User: A protein surface that mixes greasy side chains with charged ones poses a chemical problem: a binder must cover the first kind without stranding the second away from water. Here that surface belongs to a globin domain-containing protein from the mimosoid clade, and the binder is a 65-residue minibinder.

Target: MAGLSDKEVALVKSSWEDLTKNFPEYSFYFFTQLVQIAPPVKDLFPFLKGSSEVPKNNPQLEAQALKVFKLTFEFAIGGPIADPTLKQLSSVHVQKGVVEAHFEVVKEALLKTVKEAAGAKWSEDLNIAWAKTYDGVAVAIKNGMKAI

Starting binder: PSKEEIRREMRRAVREYERAMRIVERKMRESPGDEEAQRRYRKKKIYLAFRFSIRMNRLFEELRQ

This is the structural model for those sequences.
């Protein structure tokens, strides 16, 4: 469990519906925020290399964003990440050279995207709920990375 | 390069990254309340992290060859 109250879980579920109604747009927004926060991220993703602009309607971009958002959402509602999945995620993160600052940048972009999707429904409680959940995912992955 | 040479470069990359990051973090601790310095050092941490990741990605791809 991500340690969320029933109220926080309900907020995350509602914002998930907002995100999924137009996920191509929000995945584009997410990567736009990532590049603004950390321009060198463009060198880590093939679909971002060689261009100054984040591509619209790009299936690889959408799939990558979905991995982050879906993992976080499922952690919020479904509890702990299964051990085999966590081992695989941790191994990939070691292989990609992921460190603390990467988790912080992704968190910032994720929260901005949740805010954009929620619009007038956004609240500090919603922001806290997603932040707590993401922090839990990040801690689980970082702990798994230490065991490798 | 041999696989052993690639692994040696990976270990060097880790050491260099950790050393550079410790220096930046120490400077941040030595400048509490200096908002401009904190912003500058945060940008440096981000840059170091992504430069490290780019180097490690390249080295891991070489290992697969």
């Amino acid at each position: 469990m991500a340690g969320l109250s029933d109220k926080e879980v309900a907020l995350v579920k509602s914002s998930w519906e907002d995100l999924t109604k137009n996920f191509p747009e929000y995945s584009f927004y997410f990567f736009t925020q990532l590049v603004q926060i950390a321009p060198p991220v463009k060198d880590l993703f093939p679909f971002l290399k060689g261009s100054s602009e984040v591509p619209k309607n790009n299936p690889q971009l959408e799939a990558q964003a979905l991995k982050v958002f879906k993992l976080t959402f499922e952690f919020a509602i479904g509890g702990p990440i299964a051990d085999p999945t966590l081992k695989q995620l941790s191994s990939v993160h070691v292989q990609k050279g992921v460190v603390e600052a990467h988790f912080e940048v992704v968190k910032e972009a994720l929260l901005k995207t949740v805010k954009e999707a929620a619009g007038a429904k956004w609240s500090e409680d919603l922001n806290i709920a997603w932040a707590k959940t993401y922090d839990g995912v990040a801690v689980a992955i970082k702990n798994g990375m230490k065991a490798i | 390069p041999s696989k052993e040479e690639i692994r040696r470069e990976m270990r060097r990359a880790v050491r260099e990254y950790e050393r550079a990051m410790r220096i930046v973090e120490r400077k941040m601790r030595e400048s509490p309340g200096d908002e401009e310095a904190q912003r500058r050092y945060r940008k440096k941490k981000i840059y170091l992290a992504f430069r490290f990741s780019i180097r490690m990605n390249r080295l891991f791809e070489e290992l697969r060859q």

How are mutations judged?

Model: Each round mutates the binder and compares the result with the current lead, initially the starting design. All structures and binding effects here are computed predictions rather than measurements.

User: Predict the consequence of p.Asn57Thr, in helix 2, for target engagement.

Model: The starting design has no reliable pose, so Asn57 has no assignable partners. Predicted engagement is weaker. The variant cannot be placed reliably either, leaving the cause unclear.

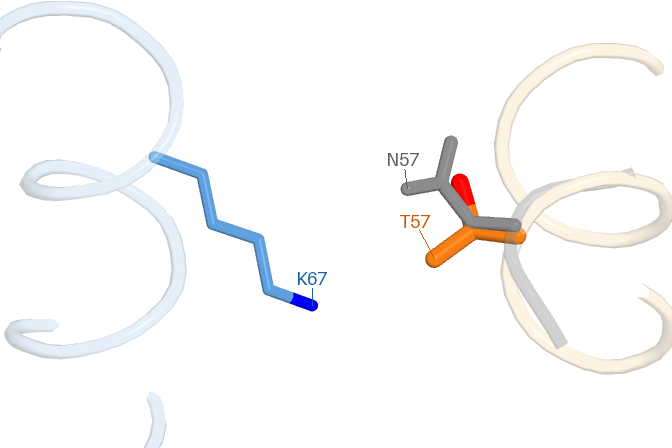
The p.Asn57Thr site near target Lys67, with the old binder laid onto the new pose, the old side chain gray, the new one orange and target residues blue. These views use one predicted model apiece and draw its polar contacts as dashes; only those that persist from model to model count as bonds in the text.

User: Is p.Ile46Arg, in helix 2, harmful or helpful to the complex?

Model: What Ile46 touches is likewise uncertain. The mutation is predicted to be harmful. Adding charge might spoil a hydrophobic surface, but no dependable pose supports that inference.

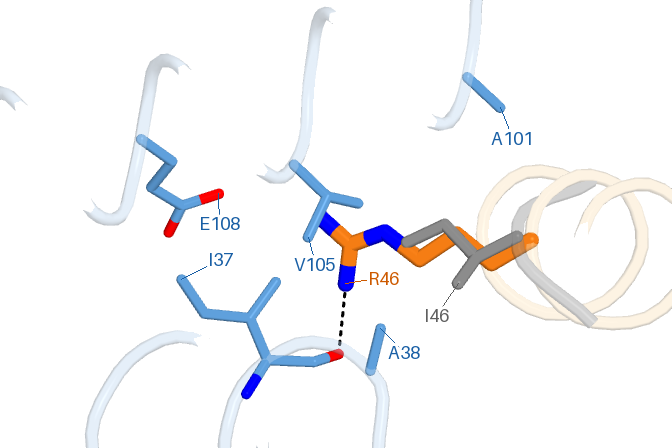
The p.Ile46Arg site with target Ile37, Ala38, Ala101, Val105 and Glu108.

User: What is the expected binding outcome of p.Phe50Asn, one turn along?

Model: Phe50 has no established contacts in the starting design. Diminished binding is expected. Placement stays uncertain, though a small polar amide plausibly offers less surface to bury than an aromatic ring.

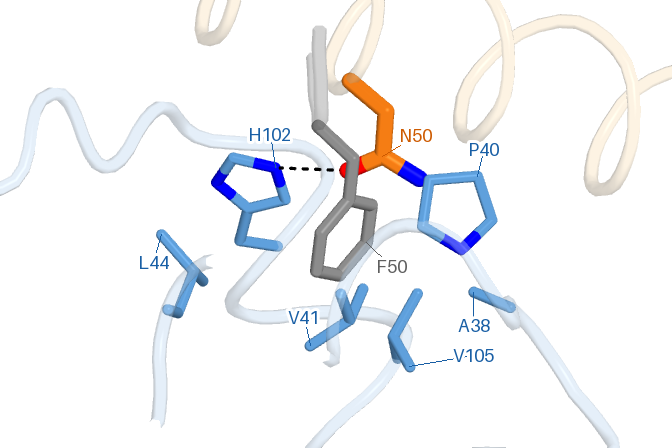
The p.Phe50Asn site with target Ala38, Pro40, Val41, Leu44, His102 and Val105.

User: Up, down or flat: binding after p.Phe50Leu with p.Ile54Met?

Model: Neither helix 2 residue has known partners in the current lead. Predicted binding goes down. The pose remains unresolved, and although both replacements stay hydrophobic, their effects cannot be separated.

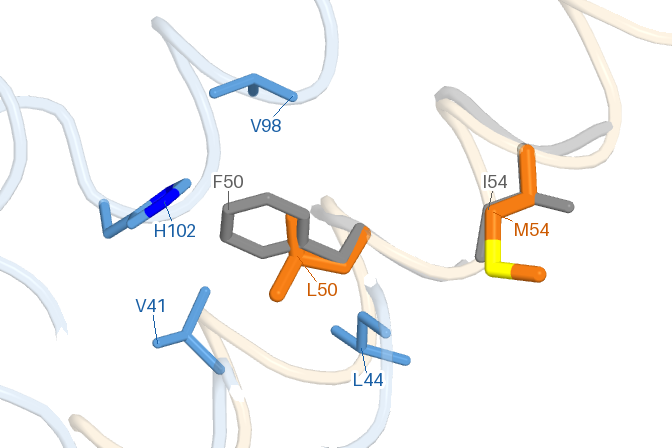
The p.Phe50Leu and p.Ile54Met sites with target Val41, Leu44, Val98 and His102, the old binder laid onto the new pose.

User: Is the p.Ala49Phe version a better binder than the current lead?

Model: Ala49 sits in helix 2, its target neighbours undetermined. No, the variant is predicted to be poorer. The larger ring may be hard to accommodate, but without a trustworthy pose that is a guess.

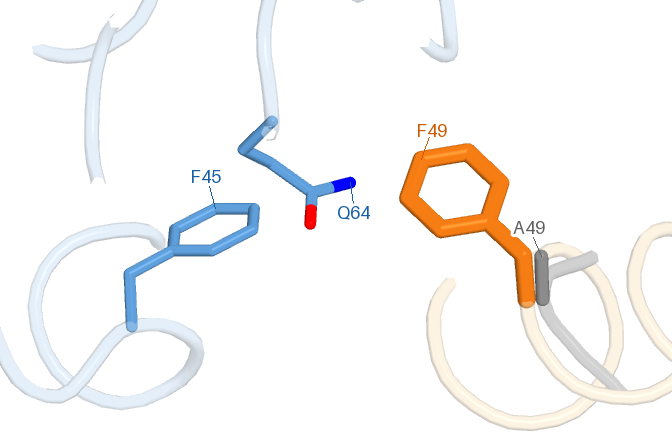
The p.Ala49Phe site with target Phe45 and Gln64, the old binder laid onto the new pose.

User: True or false: p.Val14Lys, in helix 1, strengthens binding.

Model: Val14 has no assignable contacts. True, predicted binding improves, and this becomes the current lead. The binder now adopts a defined pose, yet Lys14 makes no lasting contact with the target. The effect may be indirect, perhaps because lysine suits a helix better than valine does.

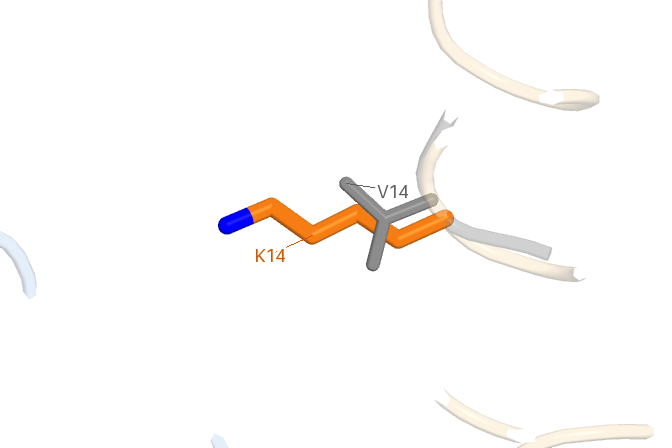
The p.Val14Lys site, with no target residue close enough to draw.

User: What do you predict for engagement after p.Phe50Tyr with p.Met56Ile, both in helix 2?

Model: In the current lead, Phe50 nestles among target Ala38, Pro40, Val41, Leu44 and His102, while Met56 rests against target Gly97. Predicted engagement is far weaker, and the defined pose is lost. A hydroxyl may be unwelcome in that largely nonpolar pocket, or branched isoleucine may fit poorly against the glycine. Either mutation could be responsible.

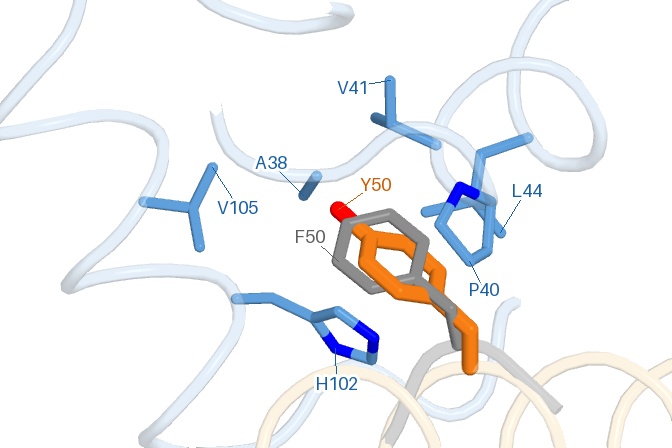
The p.Phe50Tyr site with target Ala38, Pro40, Val41, Leu44, His102 and Val105.

User: Does p.Ile54Lys with p.Asn57Thr help or harm the complex?

Model: Ile54 lies against target Asp43 and Leu44. Asn57 leans on target Lys96 and hydrogen-bonds to its backbone. The pair is predicted to help, and both mutations are carried forward.

Lys54 forms a salt bridge with target Asp43, Thr57 only grazes target Gln95 and Lys96, and binder Ala49 loses its packing against target His102. Giving the acid a positive partner plausibly outweighs the losses. However, Lys54 is not tested alone, and the earlier setback with p.Asn57Thr involves a different background, so neither earns sole credit.

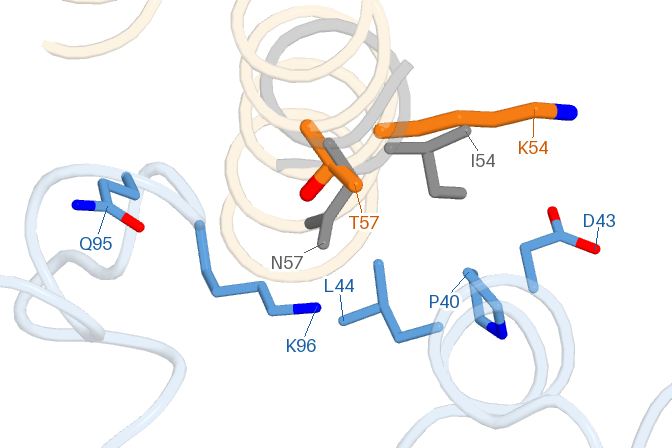
The p.Ile54Lys and p.Asn57Thr sites with target Pro40, Asp43, Leu44, Gln95 and Lys96.

User: What binding outcome is expected from p.Lys45Thr with p.Ala49Arg, in helix 2?

Model: Lys45 brushes target Ala101, and Ala49 makes a backbone hydrogen bond to target His102. Greatly diminished binding is expected, with no reliable pose remaining. Arginine may crowd a close approach, which would also fit the phenylalanine result at binder position 49, but Thr45 could contribute.

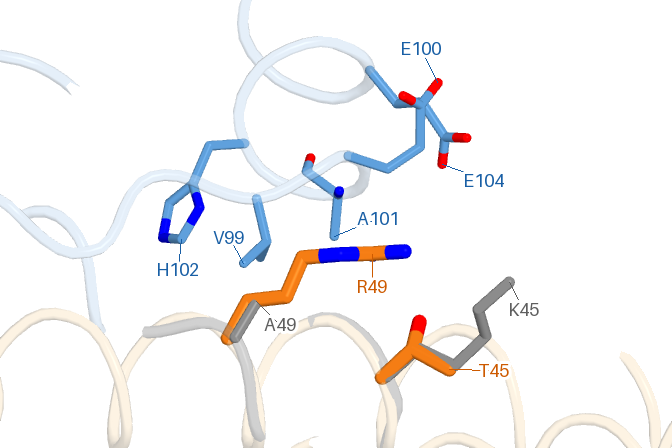
The p.Ala49Arg and p.Lys45Thr sites with target Val99, Glu100, Ala101, His102 and Glu104, the variant laid onto the earlier design's pose.

User: Does binding go up, go down or stay flat after p.Phe60Tyr?

Model: Phe60, late in helix 2, rests on target Gln95. Predicted binding is about flat, so the current lead stays. Tyr60 touches target Gln95 and Lys96, and binder Met56 also reaches that lysine. These polar surroundings seem to tolerate a hydroxyl without rewarding it.

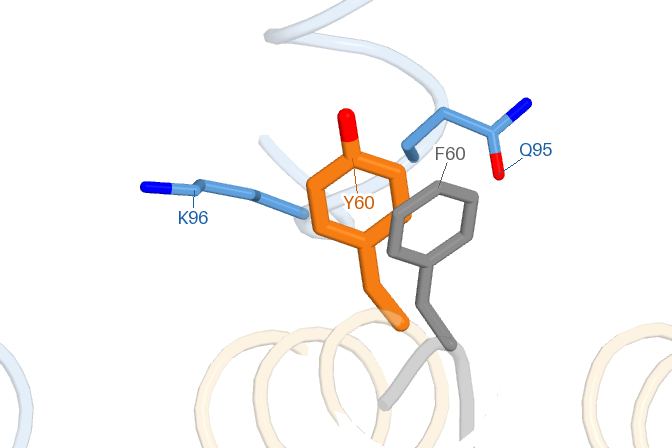
The p.Phe60Tyr site with target Gln95 and Lys96.

User: Does p.Arg42Ile with p.Phe60Pro make a better binder than the current lead?

Model: Arg42, in helix 2, forms a salt bridge with target Glu108, and Phe60 meets target Gln95. No, it is predicted to be a much poorer binder. Neither replacement keeps a steady hold on the target. Isoleucine cannot pair with the acid, and proline removes the ring and may distort the helix; how the damage divides is unknown.

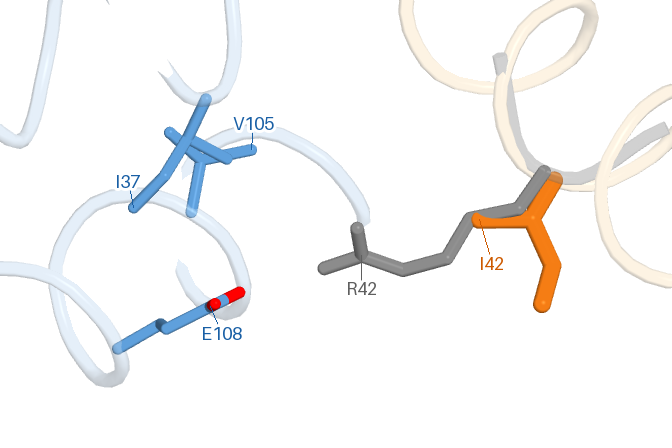
The p.Arg42Ile site with target Ile37, Val105 and Glu108.

User: True or false: p.Tyr47Asp, in helix 2, strengthens binding.

Model: Tyr47 has no consistent target partner. True, modelled binding improves, and the mutation joins the current lead. Asp47 just skims target Pro40, while binder Ser53 loses a hydrogen bond to target His102. These contacts do not explain the gain.

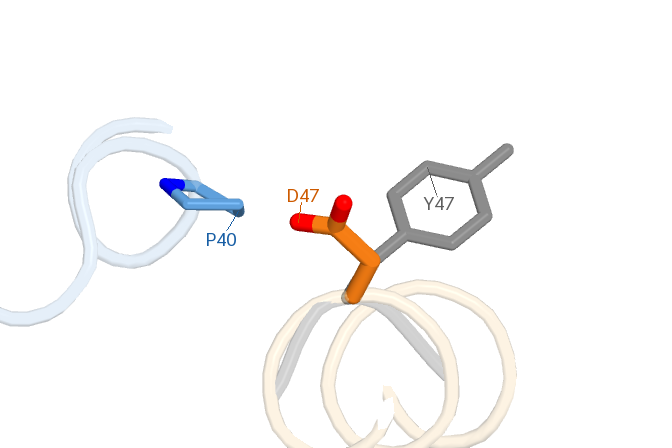
The p.Tyr47Asp site with target Pro40.

User: Predict how engagement responds to p.Ile46Phe with p.Thr57Ser.

Model: Ile46 fits against target Ala38 and Val105, while Thr57 lightly touches target Gln95 and Lys96. Predicted engagement is far weaker. Yet Phe46 keeps both partners and adds target Ala101, Ser57 retains the light contacts, and binder Lys45 gains a salt bridge with target Glu104.

The contacts alone do not account for the drop. The ring may fit awkwardly, or the serine may carry a cost of its own. More contact need not mean a better fit.

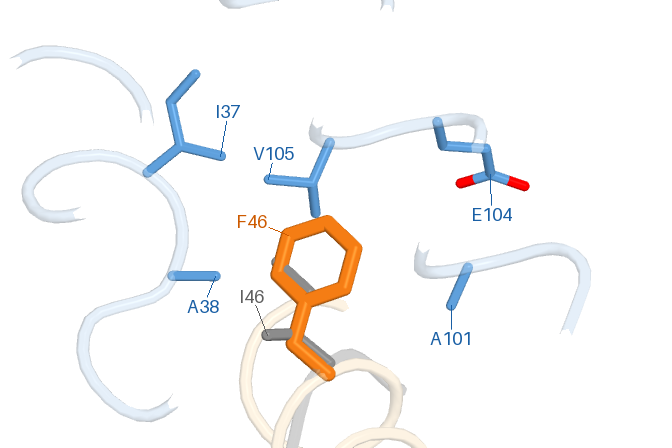
The p.Ile46Phe site with target Ile37, Ala38, Ala101, Glu104 and Val105.

User: Is p.Lys44Arg, in helix 2, harmful or helpful?

Model: Lys44 makes no persistent target contact. Neither; the prediction is roughly neutral, and the mutation is not kept. Arg44 also finds no partner, so preserving the charge probably changes little.

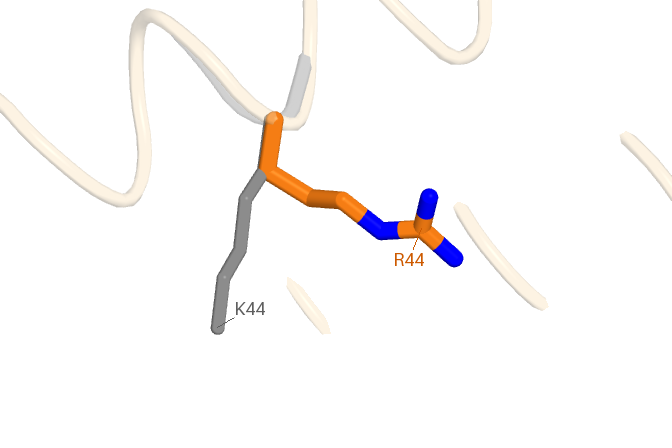
The p.Lys44Arg site, with no target residue near enough to show.

User: What is the expected outcome of p.Met21Val, in helix 1?

Model: Met21 has no regular contact with the target. Binding is expected to be essentially unchanged, and the current lead stands. Val21 has none either, which probably explains why the smaller side chain is tolerated.

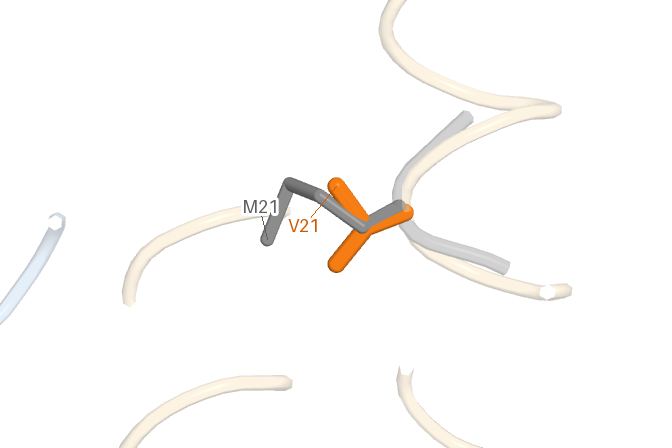
The p.Met21Val site, with no target residue within drawing range.

User: Up, down or flat: binding after p.Phe52Tyr, in helix 2?

Model: Phe52 lies over target Gly97 and Val99. Computed binding is roughly flat, so phenylalanine stays. Tyr52 covers the same residues, suggesting that the ring does the packing and the hydroxyl adds little.

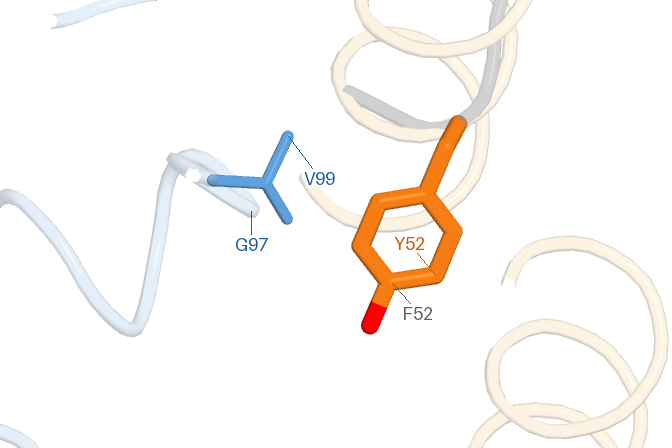
The p.Phe52Tyr site with target Gly97 and Val99.

User: Which design comes out best overall?

Model: The one carrying p.Val14Lys, p.Tyr47Asp, p.Ile54Lys and p.Asn57Thr. It is predicted to bind far better than the start, with a well-defined interface.

Its sequence: PSKEEIRREMRRAKREYERAMRIVERKMRESPGDEEAQRRYRKKKIDLAFRFSKRMTRLFEELRQ

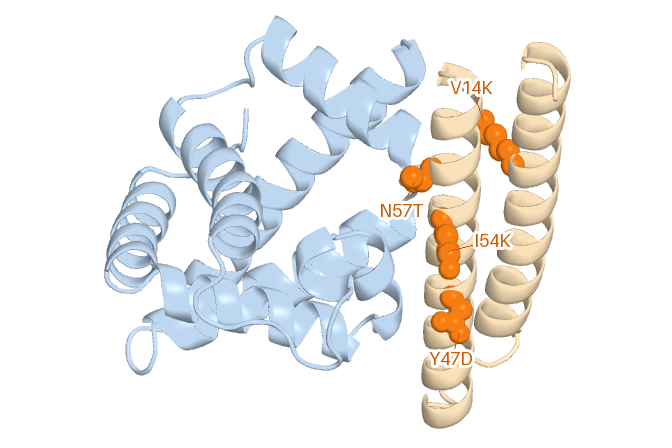
The whole final complex, with the target pale blue, the binder pale orange and side chains that differ from the start as orange spheres.

User: What does this target want from a binder?

Model: The predictions favor a helix with a hydrophobic centre flanked by positive charges. Binder Phe50 sits among target Ala38, Pro40, Val41, Leu44, His102 and Val105, with binder Ile46 alongside. Binder Arg42 and Lys54 pair with target Glu108 and Asp43, respectively.

Around the target's loop, binder Phe52 and Met56 cover target Gly97, while binder Tyr17 and Phe52 meet target Val99. Binder Phe60 rests on target Val94 and Gln95. Small residues supply hydrogen bonds: binder Ala49 through its backbone to target His102, and binder Ser53 to the backbone of target Lys96.

On the binder, the predictions favor keeping phenylalanine at 50, isoleucine at 46 and alanine at 49, while 52 and 60 accept either phenylalanine or tyrosine. They also favor Lys14 and Asp47, for reasons the contacts leave open. They argue against polar replacements at 50, charge or extra bulk at 46 and 49, losing the charge at 42, and proline at 60, although several of those warnings rest on paired mutations.